The target is a Dabb family protein from Actinomycetes.

Target sequence: MIRHVVLFKFKPGIDWNDPRALAAERTAAKVGTEVPQLRDWRYGRNLSTRDIAYDFLVDGLLNDMEDVEKYLVHPFHQDAIRQWREISDWVIVDVEV

Starting antibody Fv, numbered sequentially along each chain: VH: QVQLQESGPGLVKPSETLSLTCTVSGFSITRYFLHWVRQAPGKGLEWLGVIHFPDDTTYNTPFTSRLTISVDTSKNQFSLKLSSVTAADTAVYYCARMKNTYFDHWGQGTLVTVSS VL: EIVLTQSPDFQSVTPKEKVTITCRASQSIDSSLHWYQQKPDQSPKLLIKHASDLVSGIPSRFSGSGSGTDFTLTINSLEAEDAATYYCQQKYESPVTFGQGTKLEIK

All structures and binding effects here are computer predictions, not measurements.

Problem. What happens when heavy-chain asparagine 100, in CDR-H3, is changed to leucine?

Solution. The replacement is predicted to boost binding, and this candidate becomes the parent, the design on which further replacements are made. Asn100 hydrogen-bonds to the backbone of target Gly32 and Leu38 and rests against Arg39. Leu100 instead lies against target Gly32, Arg39 and Asp40, with a backbone hydrogen bond to Thr33. Light-chain Lys91 gains a bond to target Thr33, while heavy-chain Thr101 loses its packing there and light-chain His50 loses its hydrogen bonds to target Arg39. A nonpolar fit appears to be worth more here than the polar bonds given up.

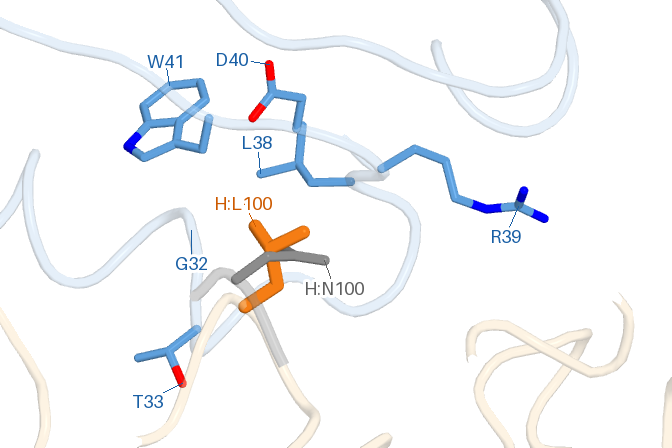
Heavy-chain asparagine 100 (gray) to leucine (orange), with target residues including Gly32, Arg39 and Asp40 in blue. The close-ups each come from a single predicted structure, whose polar contacts are dashed; some don't hold up in repeat predictions, and the text doesn't count them.

Problem. How does changing light-chain tyrosine 92 to arginine, in CDR-L3, affect the design?

Solution. Predicted binding is greatly reduced. Tyr92 lies against Pro36 in a target loop, whereas the arginine candidate cannot be placed reliably on the target. Aromatic rings pair well with proline, and a flexible, charged side chain is probably a poor substitute.

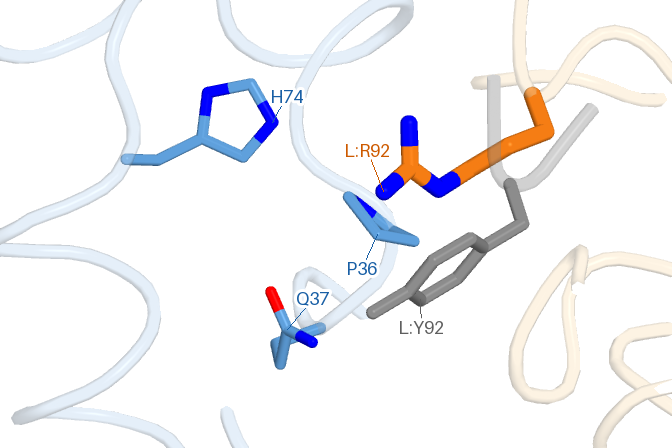
Light-chain tyrosine 92 to arginine, with target Pro36, Gln37 and His74.

Problem. What is the effect of heavy-chain phenylalanine 33 to glutamine, in CDR-H1?

Solution. The candidate underperforms in silico. Phe33 covers Ala29, Lys30 and Thr33 on a target helix. Gln33 touches target Thr33 and hydrogen-bonds to it and to Glu34, and heavy-chain Arg31 and His52 gain packing. However, heavy-chain Leu100 and light-chain Lys91 each lose a hydrogen bond to target Thr33. The new polar contacts apparently do not make up for removing a broad ring from the helix.

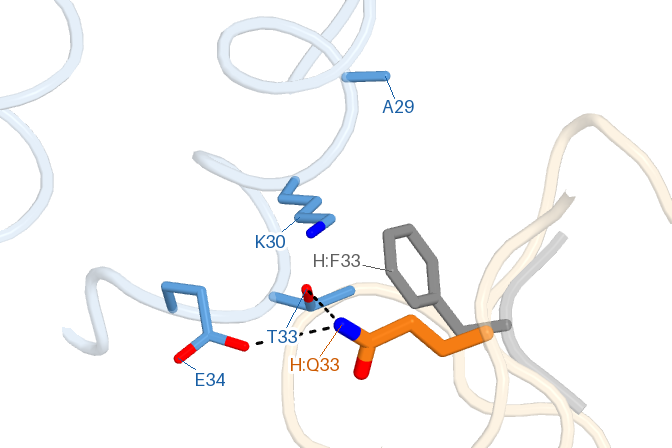
Heavy-chain phenylalanine 33 to glutamine, with target Ala29, Lys30, Thr33 and Glu34.

Problem. In CDR-L2, what follows from light-chain histidine 50 to glutamate?

Solution. The modelled interaction gets much weaker. His50 sits against Arg39 on a target strand, so an acid might seem a natural partner, yet no dependable binding arrangement emerges. The ring's fit against the arginine may matter more than an opposite charge.

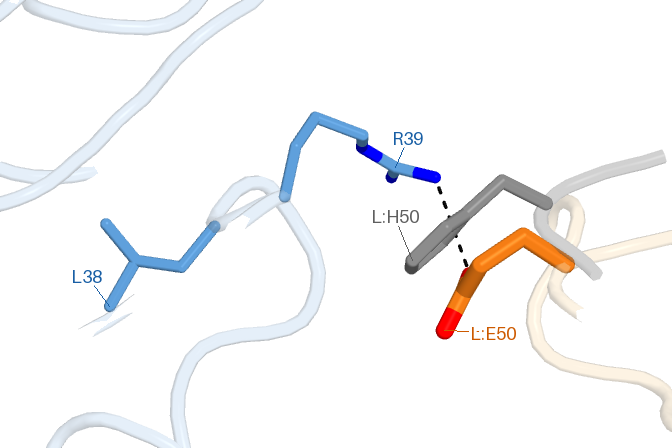
Light-chain histidine 50 to glutamate, beside target Leu38 and Arg39.

Problem. How does a candidate fare with both heavy-chain leucine 100 to valine and, in CDR-L3, light-chain lysine 91 to isoleucine?

Solution. It falls far below the parent in silico, and its position on the target is uncertain. Valine has less reach than leucine toward target Gly32, Arg39 and Asp40. Isoleucine cannot reproduce the lysine's salt bridge to target Glu34 or its hydrogen bonds to Thr33. Either loss, or both, could be responsible.

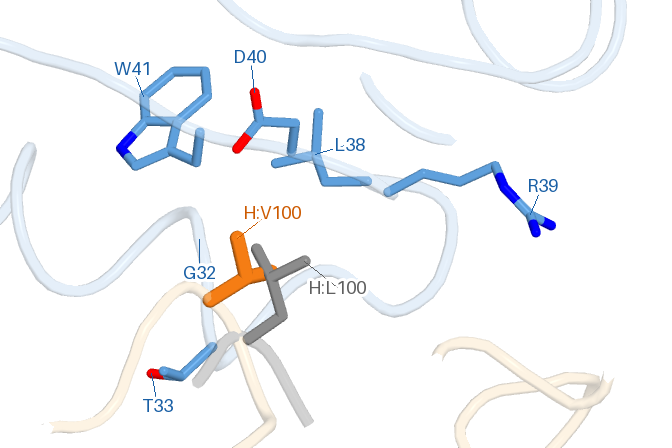
Heavy-chain leucine 100 to valine, among target Gly32, Thr33, Arg39 and Asp40.

Problem. What does light-chain histidine 50 to methionine do?

Solution. It is predicted to diminish binding. Met50 lies against target Arg39 as histidine does, and no other contact changes, so the contacts do not explain the decline. A flat ring may simply suit the arginine better than a flexible chain.

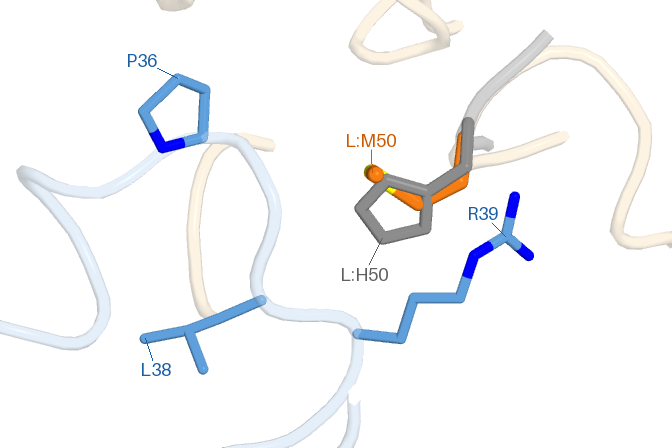
Light-chain histidine 50 to methionine, with target Pro36, Leu38 and Arg39.

Problem. How does heavy-chain leucine 100 to histidine compare with the parent?

Solution. Predicted binding is sharply reduced. His100 keeps contact with target Arg39 and Asp40, reaches Trp41 and adds a hydrogen bond to Asp40, but gives up leucine's contacts with Gly32 and Thr33. This suggests that a polar ring leaning toward the target strand fits less well than an aliphatic side chain spanning strand and helix.

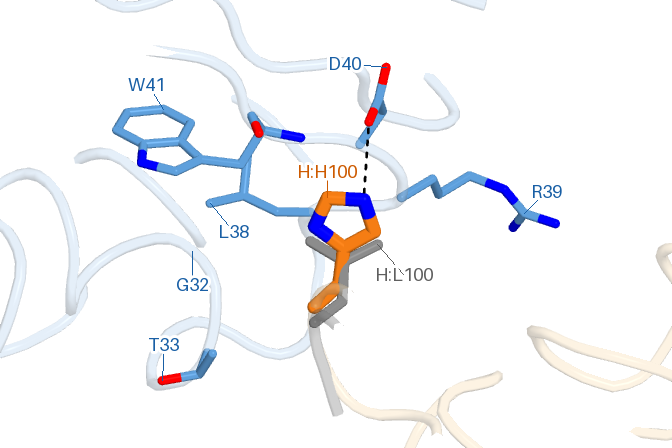
Heavy-chain leucine 100 to histidine, with target Gly32, Arg39, Asp40 and Trp41.

Problem. What results from pairing heavy-chain aspartate 56 to tryptophan, in CDR-H2, with light-chain histidine 50 to aspartate?

Solution. The modelled interaction becomes far weaker, with no trustworthy placement of the antibody. Tryptophan removes the charge behind the salt bridge from Asp56 to target Lys30, and aspartate removes the ring that meets target Arg39. Their separate costs cannot be told apart.

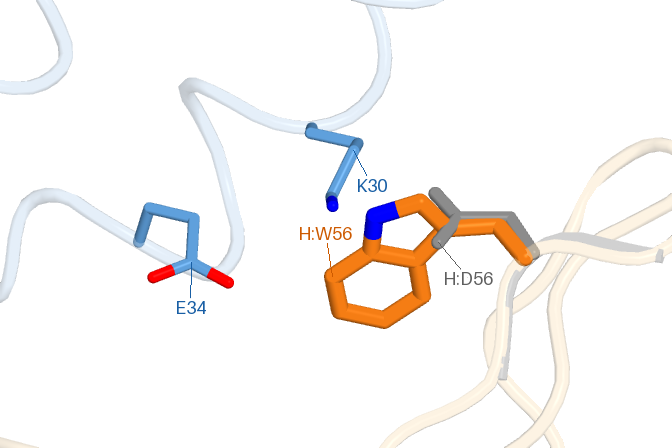
Heavy-chain aspartate 56 to tryptophan, overlaid on the parent's pose near target Lys30 and Glu34.

Problem. Does light-chain histidine 50 to glutamine alter predicted binding?

Solution. It lowers predicted binding substantially. Gln50 stays against target Arg39 and adds a hydrogen bond to the backbone of Leu38. Meanwhile, heavy-chain Leu100 picks up target Trp41 and loses its backbone bond to Thr33. An extra hydrogen bond seems not to compensate for the histidine ring.

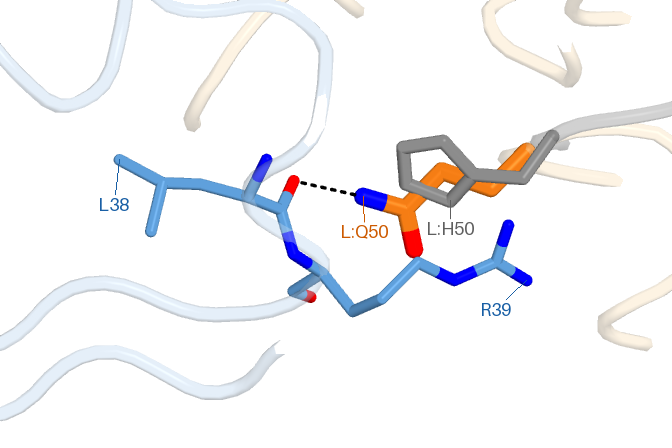
Light-chain histidine 50 to glutamine, beside target Leu38 and Arg39.

Problem. What is the outcome of light-chain tyrosine 92 to lysine?

Solution. The candidate underperforms severely in silico. The ring that covers target Pro36 is gone, and the complex is too uncertain to assign contacts to the lysine. As with arginine, a long cationic chain appears unable to stand in for tyrosine.

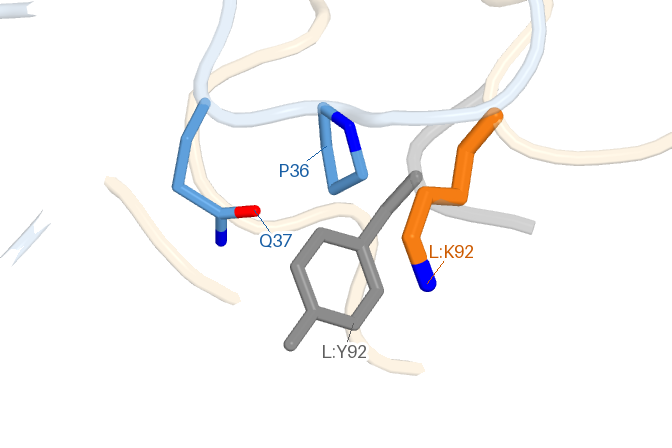
Light-chain tyrosine 92 to lysine, with target Pro36 and Gln37.

Problem. What happens with heavy-chain threonine 101 to valine, in CDR-H3, together with light-chain aspartate 30 to histidine, in CDR-L1?

Solution. The pair is predicted to diminish binding greatly, and its bound geometry is unresolved. In the parent, Thr101 only grazes target Thr33 and Pro36. Asp30 hydrogen-bonds to target Gln37 and forms a salt bridge with Lys70, though it also lies near the like-charged target Asp67. Losing that bridge is a plausible cause, but the valine may contribute too.

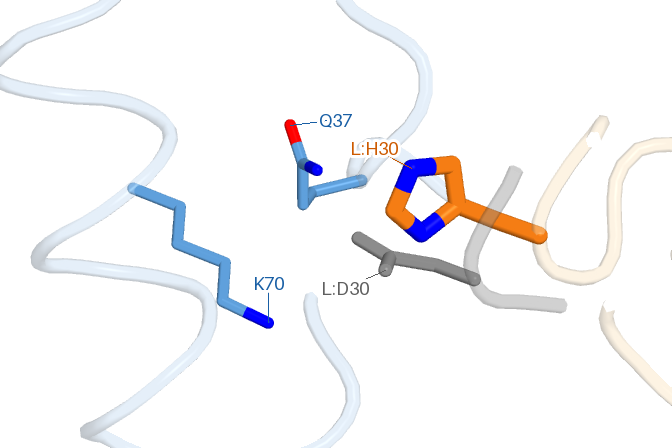
Light-chain aspartate 30 to histidine, with target Gln37 and Lys70.

Problem. How does the design respond to heavy-chain lysine 99 to leucine, in CDR-H3, plus light-chain serine 31 to aspartate, in CDR-L1?

Solution. Predicted binding is improved, and both replacements pass into the parent. Neither lysine nor leucine at heavy-chain 99 makes lasting contact with the target. Ser31 only brushes target Arg39, whereas Asp31 forms a salt bridge with it, and light-chain Asp53 loses its own bridge to that arginine. The new acid may be the better-placed partner, although removing the lysine's charge could also help, and neither replacement is tested alone.

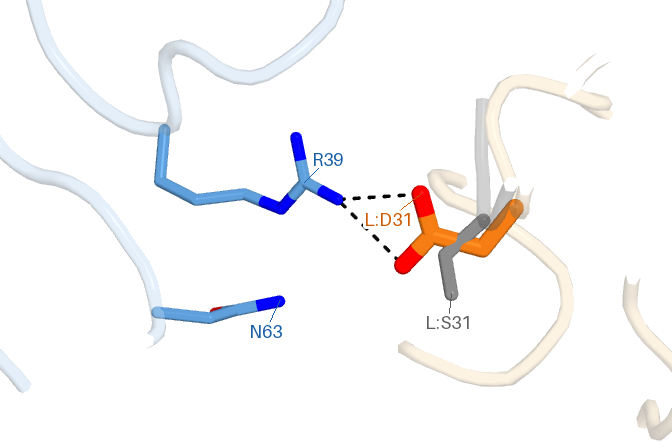
Light-chain serine 31 to aspartate, with target Arg39 and Asn63.

Problem. What comes of light-chain lysine 91 to threonine?

Solution. The modelled interaction gets much weaker, and no convincing complex is found. Lys91 forms a salt bridge with target Glu34 and hydrogen-bonds to both the backbone and side chain of Thr33. Threonine is neutral and probably too short to reach them. Made alone, this replacement points to the lysine as an anchor on the target helix.

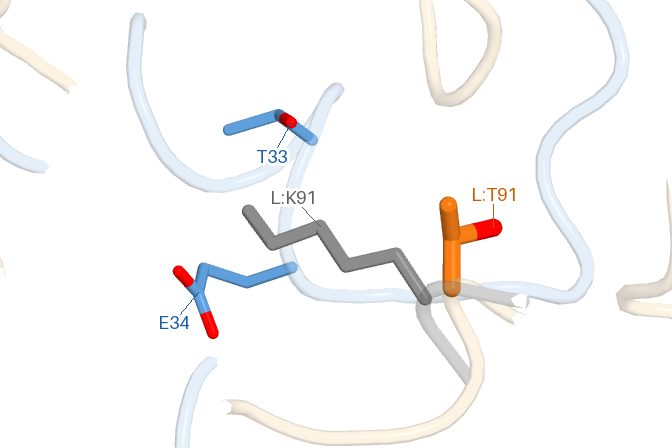
Light-chain lysine 91 to threonine, overlaid on the parent's pose near target Thr33 and Glu34.

Problem. How does light-chain tyrosine 92 to leucine fare?

Solution. Predicted binding drops steeply. Leu92 still meets target Pro36, but light-chain Asp30 loses its links to target Gln37 and Lys70, and heavy-chain Leu100 loses its backbone bond to target Thr33. Nonpolar contact alone seems insufficient, and tyrosine may also help seat the neighbouring loops.

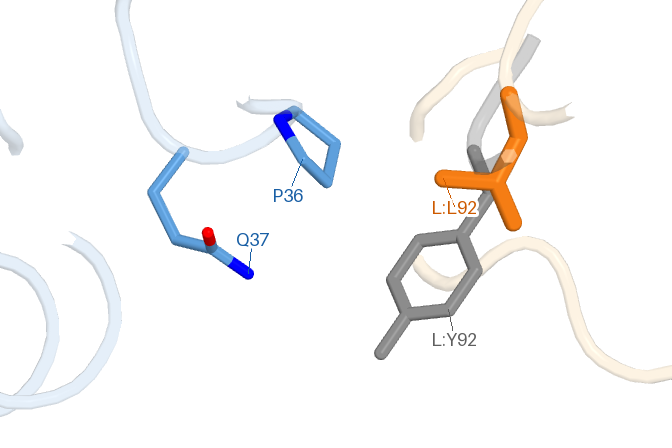
Light-chain tyrosine 92 to leucine, with target Pro36 and Gln37.

Problem. What is the joint effect of heavy-chain leucine 100 to phenylalanine and light-chain tyrosine 92 to histidine?

Solution. The candidate underperforms by a wide margin in silico. Phe100 retains the contacts with target Thr33, Arg39 and Asp40 but trades Gly32 for Trp41. His92 remains on target Pro36, which heavy-chain Thr101 now also contacts. So little is lost that the contacts do not account for the size of the drop. The shift away from target Gly32 echoes histidine at heavy-chain 100, but either replacement could be at fault.

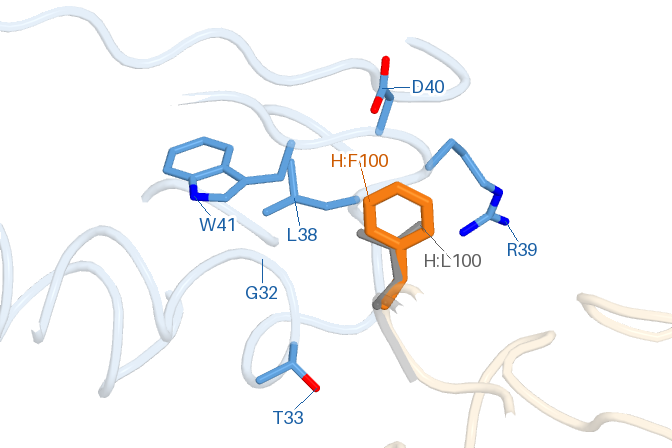
Heavy-chain leucine 100 to phenylalanine, with target Gly32, Arg39, Asp40 and Trp41.

Problem. In CDR-H2, what does heavy-chain phenylalanine 53 to glutamate do?

Solution. This candidate outperforms the parent in silico and takes its place. Phe53 makes only glancing contact with Arg26 on the target helix, while Glu53 settles against it. Heavy-chain His52 and Met98 gain contacts with target Lys30 and Thr33, respectively, and heavy-chain Phe33, heavy-chain Leu100 and light-chain Lys91 each lose one with Thr33. Attraction between acid and arginine is a reasonable explanation, although no salt bridge appears and the wider rearrangement may matter.

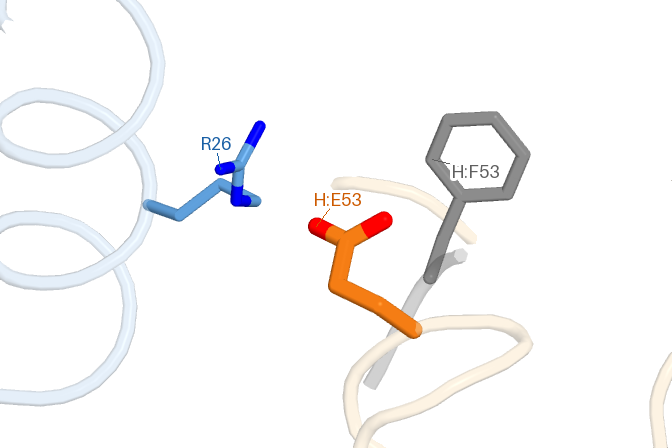
Heavy-chain phenylalanine 53 to glutamate, beside target Arg26.

Problem. What follows from heavy-chain methionine 98 to tyrosine, in CDR-H3?

Solution. Predicted binding is strongly reduced, so methionine stays. Both side chains lie against target Thr33. With tyrosine, heavy-chain Phe33 regains contact with that threonine, but heavy-chain Arg31 loses its hydrogen bond to the backbone of target Tyr43. The bulkier, stiffer ring may nudge CDR-H1 out of position.

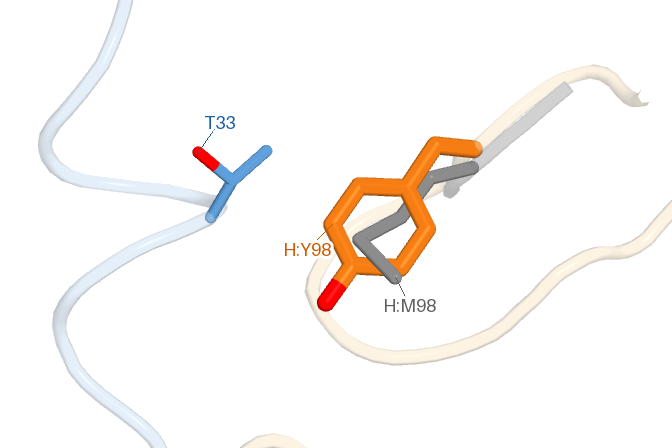
Heavy-chain methionine 98 to tyrosine, beside target Thr33.

The best design overall carries heavy-chain phenylalanine 53 to glutamate, lysine 99 to leucine and asparagine 100 to leucine, along with light-chain serine 31 to aspartate. It far outperforms the starting antibody in silico, and its interface is predicted with confidence.

Final sequence: VH: QVQLQESGPGLVKPSETLSLTCTVSGFSITRYFLHWVRQAPGKGLEWLGVIHEPDDTTYNTPFTSRLTISVDTSKNQFSLKLSSVTAADTAVYYCARMLLTYFDHWGQGTLVTVSS VL: EIVLTQSPDFQSVTPKEKVTITCRASQSIDDSLHWYQQKPDQSPKLLIKHASDLVSGIPSRFSGSGSGTDFTLTINSLEAEDAATYYCQQKYESPVTFGQGTKLEIK

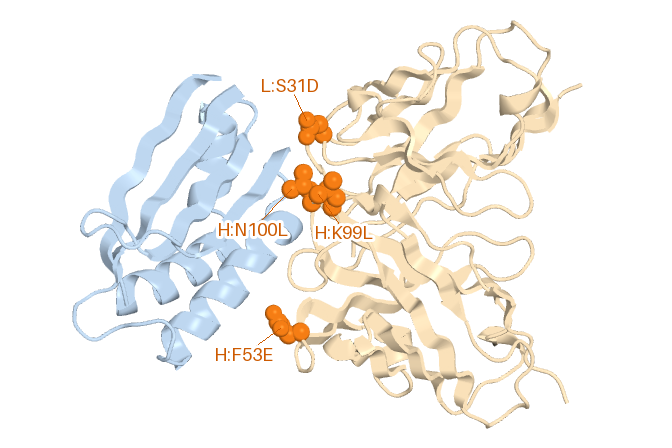
The final complex, with the target pale blue, the antibody pale orange and the side chains that differ from the start as orange spheres.

Against this target, the predictions favor a binder that holds both the helix running from Arg26 to Glu34 and the loop and strand from Pro36 to Asp40. Leucine is the best side chain tried at heavy-chain 100, where it spans target Gly32, Arg39 and Asp40. Three rings are preferred over every substitute tried: heavy-chain Phe33 on the helix, light-chain Tyr92 on target Pro36 and light-chain His50 on target Arg39. Flexible methionine is favored over tyrosine at heavy-chain 98.

The predictions also favor well-placed charges, most clearly light-chain Lys91 at target Glu34 and heavy-chain Glu53 at target Arg26. Acids at light-chain 30, light-chain 31 and heavy-chain 56 pair with target Lys70, Arg39 and Lys30, respectively, though their value is inferred only from double replacements.

The changes to avoid are trading the three rings for non-aromatic side chains, shortening and neutralizing light-chain Lys91, and putting rings at heavy-chain 98 or 100. An added hydrogen bond or a nearby opposite charge does not by itself improve predicted binding, especially when it costs a side chain that already fits.